Engineer: A helical tryptophan stands out at this site on large ribosomal subunit protein eL31 from Hyperthermus butylicus. The target reads: MPKDKKEAIYTIPLSRVYWGRRTNRAARAIKLVRKFIARHFGVKEEDVIIHNNVNEYIWSRSIEKPPRRVTVKAVKDPETGKVKVMLIRESKIQQGQATS

The starting minibinder, 86 residues long, reads: SRRERRRLFRKYLRQFFYPMINGEGTKEEARAILKKIEEFVKTPEGKKLVEELNRLADEIEGYKPGDDKLLGRVHSILYRLYRLKF

How do they meet?

Analyst: All structures and outcomes here are computed, with nothing measured in a laboratory. The binder's helix 1 runs from the target's Trp59 past Asn55 to Ile50. A binder loop lies near the target's Glu46, and helix 4 meets its Thr23 to Ala27 stretch and Ile63. Each variant is compared with its parent, the best design so far.

Engineer: What does R14M do in helix 1?

Analyst: It comes out level in the prediction, so the parent stays. Methionine still rests against the target's Trp59 but gives up the salt bridge to Glu56. New hydrogen bonds from binder Arg10 to the target backbone may compensate.

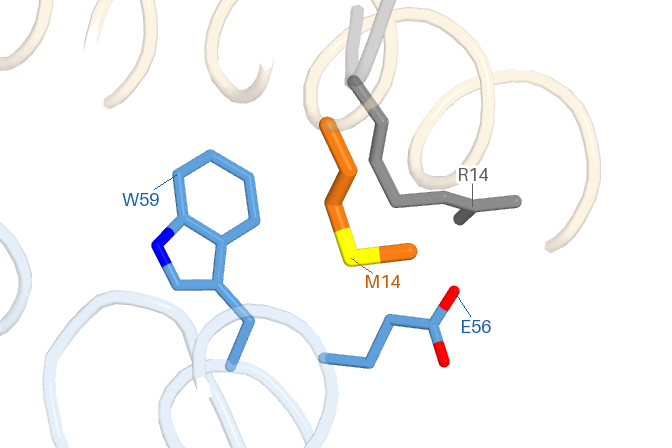
R14M is shown with the old side chain gray, the new one orange, and target Glu56 and Trp59 blue. Dashes in these pictures mark polar contacts in a single prediction; the text goes by what most predictions agree on, which may be fewer bonds.

Engineer: What about I21V and N22L in helix 1, with H75L in helix 4?

Analyst: They are expected to hurt badly, and the binder has no reliable placement. Leucine side chains cannot make the hydrogen bonds that binder Asn22 and His75 offer the target backbone, though no replacement can be blamed individually.

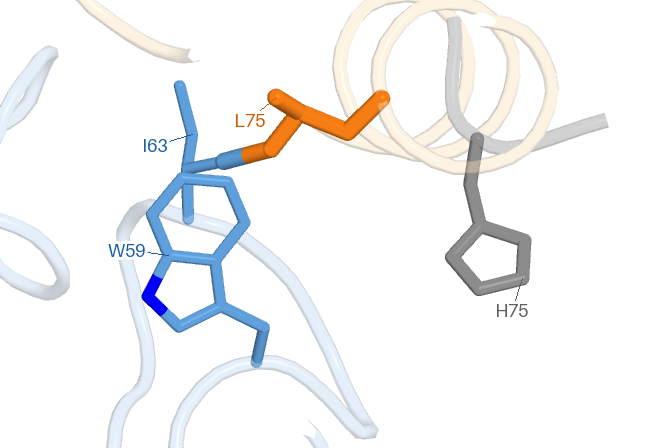
H75L appears with target Trp59 and Ile63, the old binder overlaid on the new pose.

Engineer: And I21T with H75I and S76N?

Analyst: This variant falls far behind in the prediction, with too uncertain a pose to read. Threonine may be too polar for the target's Ile30 and Ile50, and isoleucine cannot reproduce histidine's hydrogen bond to the target's Thr23 backbone.

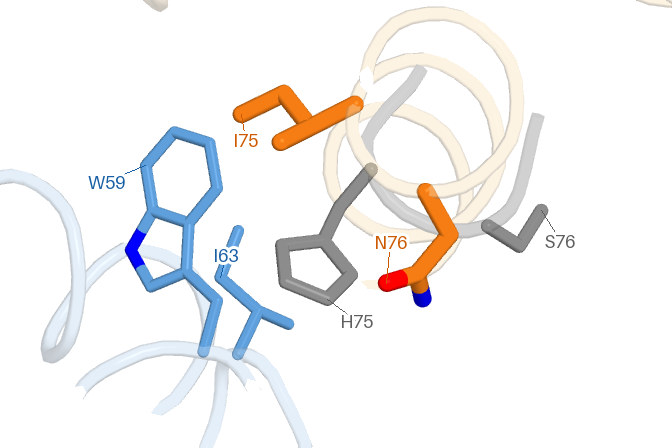
H75I and S76N appear with target Trp59 and Ile63, the old binder overlaid on the new pose.

Engineer: How do R10Y, R14M and F17W fare along helix 1?

Analyst: They come out far ahead in the prediction and make the new parent. Binder Arg10 has no lasting contact, whereas tyrosine lies against the target's Trp59, Ser62 and Ile63 and hydrogen-bonds to the backbone there. Methionine swaps the salt bridge with target Glu56 for packing. Tryptophan keeps phenylalanine's contact with target Trp59, reaches Ala27 and hydrogen-bonds to Asn55. Together they plausibly enclose the target's indole ring better.

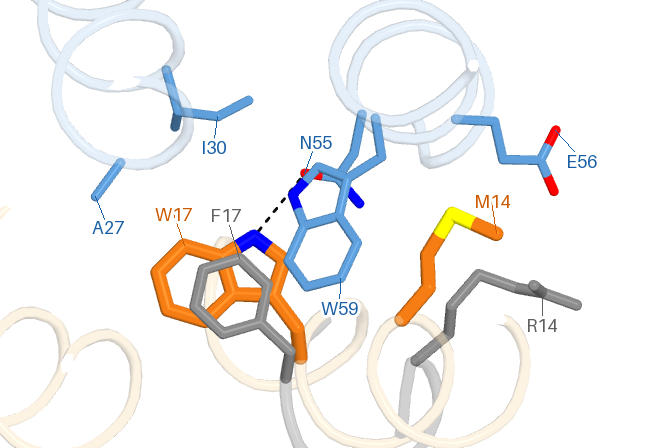
F17W and R14M are shown with target Ala27, Asn55, Glu56 and Trp59.

Engineer: What happens with R83K in helix 4?

Analyst: The prediction is about unchanged, and arginine stays. Either side chain forms a salt bridge with the target's Glu64, suggesting that positive charge matters more than its exact shape.

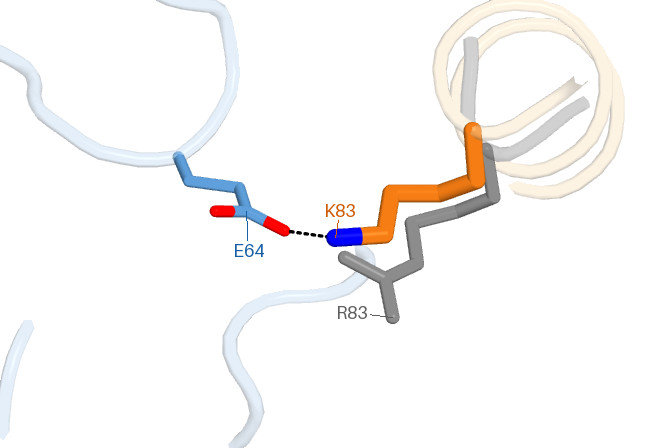
R83K is shown beside target Glu64.

Engineer: What of K64Y and P65D in the loop, plus Y79L in helix 4?

Analyst: Together they are expected to hurt greatly, leaving no dependable pose. The variant removes binder Lys64's salt bridge to target Glu46 and puts an acid where proline touches that glutamate. Leucine also lacks the hydroxyl for tyrosine's hydrogen bond to target Glu64. Any of these could contribute.

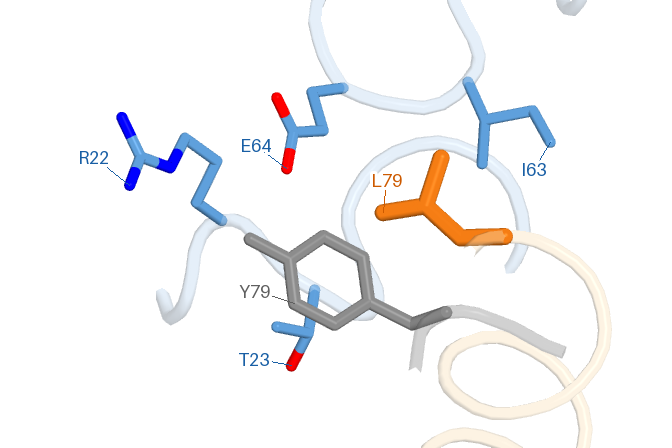
Y79L is shown with target Arg22, Thr23, Ile63 and Glu64.

Engineer: And Y10R, I21V and H75N together?

Analyst: They tie with the parent in the prediction and are not kept. Arginine loses tyrosine's packing around target Trp59, while valine preserves isoleucine's contacts. Asparagine leaves target Ile63 but adds Ala26 to histidine's backbone hydrogen bonds with Thr23 and Ala27. Binder Trp17 also loses its bond to target Asn55. Gains and losses may cancel.

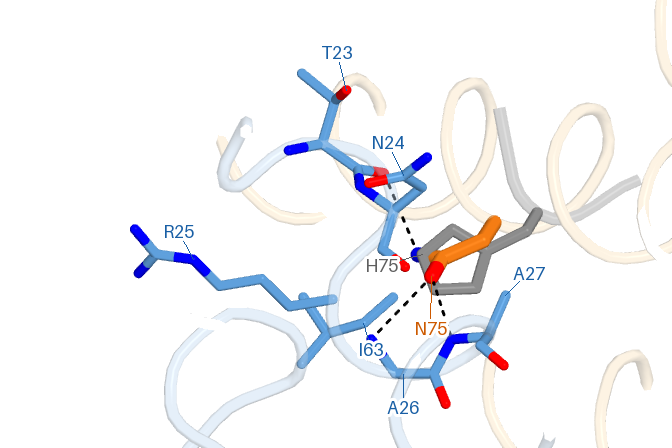
H75N is shown with target Thr23 through Ala27 and Ile63.

Engineer: How about Y10N, W17L and N22I, all in helix 1?

Analyst: The prediction puts them far behind and cannot place the binder with confidence. Likely costs are the aromatic rings against target Trp59 and the amide that bonds to the target's Ile50 backbone.

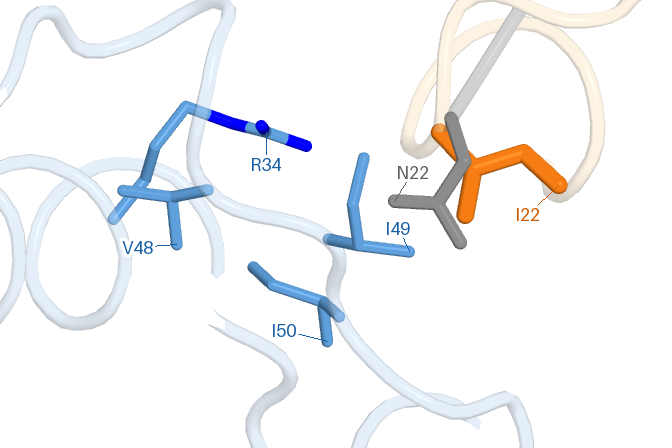
N22I is shown with target Arg34, Val48, Ile49 and Ile50.

Engineer: What do Y10R, W17F and H75N give?

Analyst: They probably come out behind in the prediction. Arginine only grazes the target's Trp59, and phenylalanine touches Asn55 without hydrogen-bonding to it. Binder Asn75 again bonds to the target backbone, which may not offset the losses on helix 1.

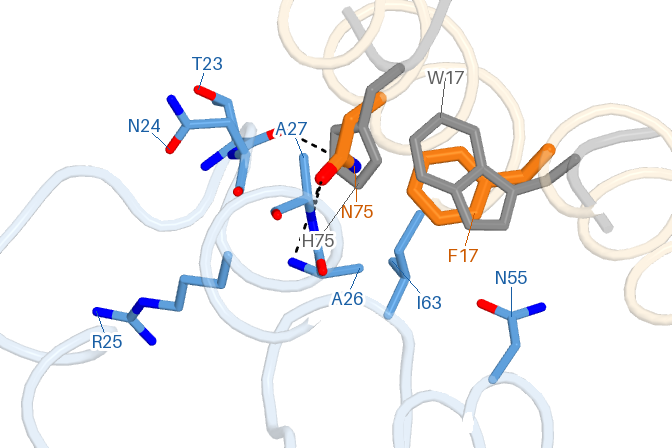
H75N and W17F are shown with target Thr23 through Ala27, Asn55 and Ile63.

Engineer: And K64W alone, in the loop?

Analyst: It is expected neither to help nor to hurt, so lysine stays. The salt bridge to target Glu46 disappears and tryptophan finds no stable partner, suggesting that this bridge is dispensable.

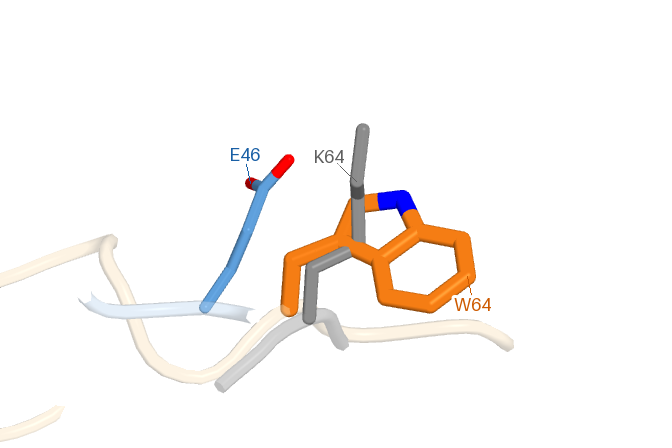
K64W is shown with target Glu46.

Engineer: What about W17T, N22I and R83K?

Analyst: The variant holds level in the prediction and is set aside. Threonine loses tryptophan's packing but still hydrogen-bonds to target Asn55. Isoleucine trades asparagine's contacts at target Ile49 and Ile50 for Asn52, and lysine keeps the bridge to target Glu64. New bonds between the backbones, at target Ile50 and Glu46, may make up the difference.

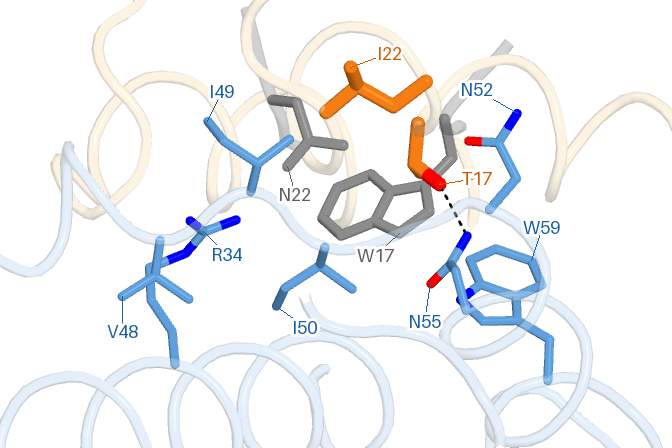
N22I and W17T are shown with target Ile49, Ile50, Asn52, Asn55 and Trp59.

Engineer: What does W17F do by itself?

Analyst: It is expected to hurt. Phenylalanine still touches the target's Ala27 and Trp59 but has no ring NH to offer Asn55. A polar group within reach of that residue may be useful, although the variant with Y10R, I21V and H75N stays level without the bond.

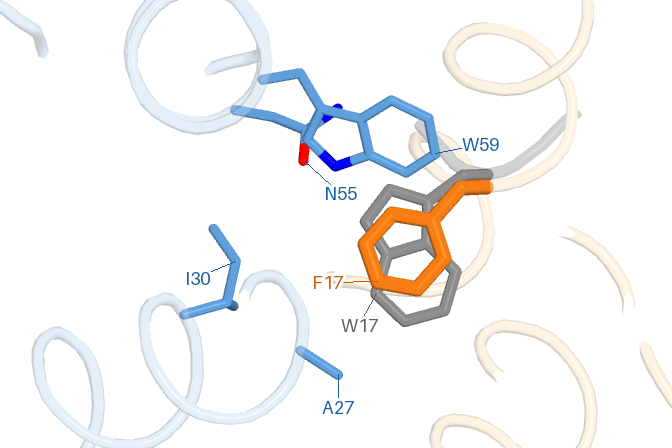
W17F is shown with target Ala27, Ile30, Asn55 and Trp59.

Engineer: And W17H?

Analyst: Histidine comes out far behind in the prediction. It touches and hydrogen-bonds to the target's Trp59 but loses Ala27 and Asn55, while binder Leu13 slips off the target tryptophan. The smaller, polar ring seems to bridge this patch poorly.

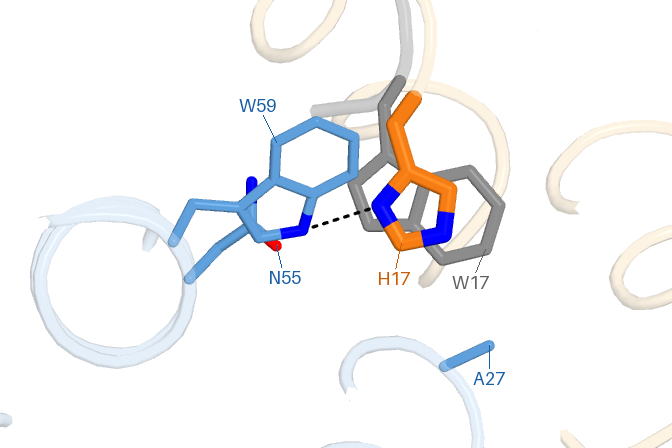
W17H is shown with target Ala27, Asn55 and Trp59.

Engineer: How does G66H fare in the loop?

Analyst: It probably falls behind in the prediction. Glycine only brushes the surface, whereas histidine packs against and hydrogen-bonds with the target's Arg34, Glu45 and Glu46. Those gains do not explain the outcome; perhaps the loop needs glycine's flexibility.

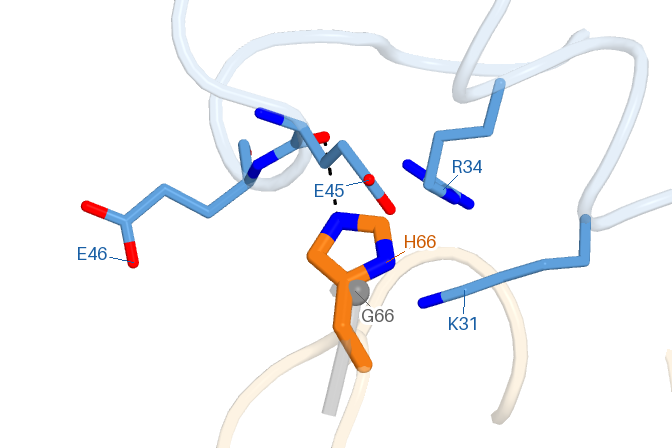
G66H is shown with target Lys31, Arg34, Glu45 and Glu46.

Engineer: What about Y18N in helix 1?

Analyst: This replacement is expected to help, and it joins the parent. Tyrosine lies across the target's Asn52, Asn55 and Glu56. Asparagine keeps the Asn52 contact and hydrogen-bonds to Asn55, so a compact amide may suit this polar patch better than a bulky ring.

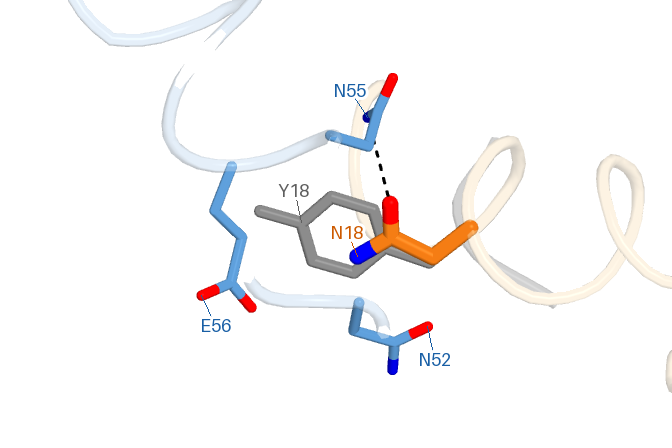
Y18N is shown with target Asn52, Asn55 and Glu56.

Engineer: And R83H in helix 4?

Analyst: It comes out behind in the prediction. The salt bridge to target Glu64 becomes a hydrogen bond. Histidine is mostly neutral, and since lysine is tolerated here, lost charge is the likely cause.

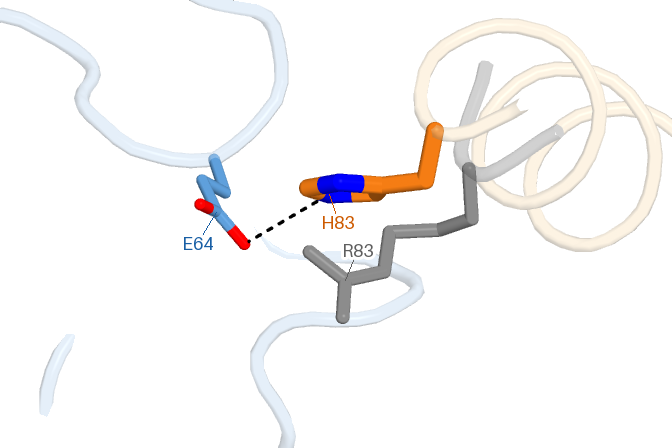
R83H is shown beside target Glu64.

Engineer: What of I21V and H75N, with F86Q at the binder's tip?

Analyst: The prediction puts this variant ahead, and it becomes the parent. Valine retains the packing on target Ile30, Ile50 and Asn55. Asparagine gives up histidine's contact with target Ile63 but bonds to the backbone of Ala26 as well as Thr23 and Ala27. Binder position 86 has no lasting contact either way. An amide, able to donate and accept, plausibly suits that backbone, but its share of the gain is not isolated.

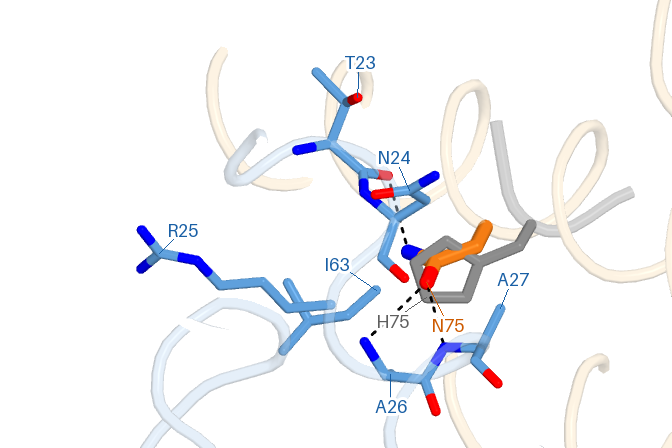
H75N is shown with target Thr23 through Ala27 and Ile63.

Engineer: How about P65K in the loop, with K69S and N75F in helix 4?

Analyst: They are expected to hurt severely, and no trustworthy pose emerges. Phenylalanine cannot replace asparagine's hydrogen bonds, and losing proline may loosen the loop beside target Glu46. Binder Lys69 has no regular contact to lose.

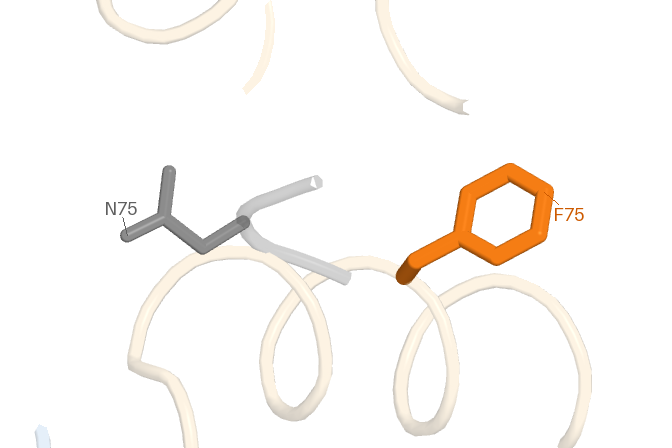
N75F appears with the old binder overlaid on the new pose and no target residue near enough to draw.

Engineer: And M14R, N22M and S76D?

Analyst: These land far behind in the prediction. Arginine restores the salt bridge to target Glu56, but methionine loses asparagine's bond to the target's Ile50 backbone, and aspartate loses serine's backbone bond to target Thr23. Those losses may outweigh the added charge pair.

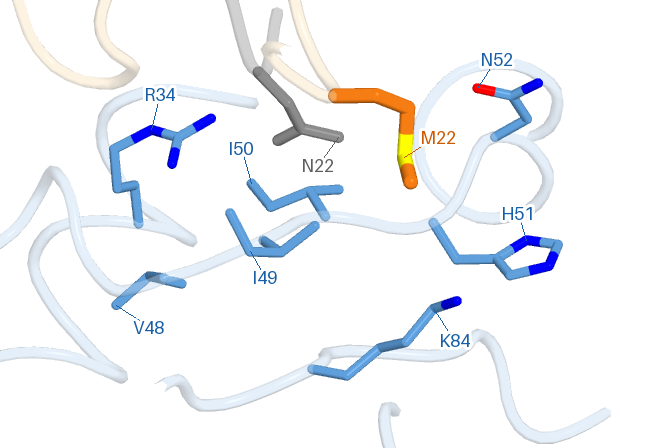
N22M is shown with target Ile49, Ile50, His51 and Asn52.

Engineer: Which design is best overall?

Analyst: The one carrying R10Y, R14M, F17W, Y18N, I21V, H75N and F86Q, which comes out far ahead of the start in the prediction, with a confidently modelled interface. It reads: SRRERRRLFYKYLMQFWNPMVNGEGTKEEARAILKKIEEFVKTPEGKKLVEELNRLADEIEGYKPGDDKLLGRVNSILYRLYRLKQ

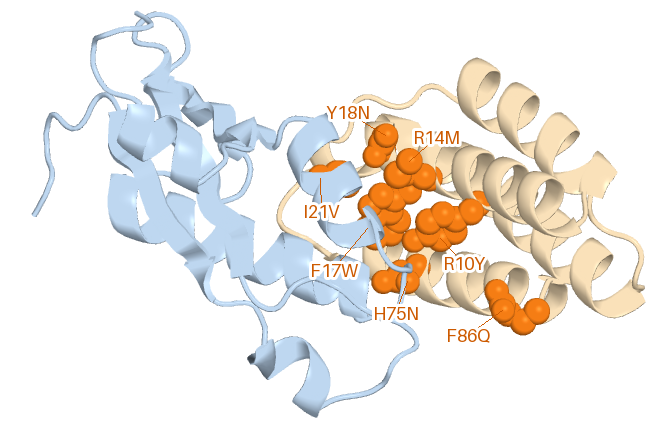
The final complex shows the target pale blue, the binder pale orange, and side chains changed from the start as orange spheres.

Engineer: What does this target want from a binder?

Analyst: The predictions favor aromatic and aliphatic side chains around the target's Trp59, supplied by binder Tyr10, Leu13, Met14, Trp17 and Leu78. Further along helix 1, they favor a small amide at 18 and valine or isoleucine at 21, against target Ile30 and Ile50. Hydrogen bonds to target Asn55 are absent from the final model, so fit there may matter more than any particular bond.

They also favor polar partners for the target's backbone, with binder Asn22 at target Ile50 and binder Asn75 at target Thr23, Ala26 and Ala27. The target's Glu64 is met by binder Tyr79 and a positive charge at 83.

They disfavor phenylalanine or histidine at binder position 17, histidine at 83 and probably histidine at 66. Hydrophobic replacements at 75, and usually at 22, also accompany large predicted losses, though only in combination with other changes. The safer choice is to keep hydrogen-bonding side chains where the target offers its backbone.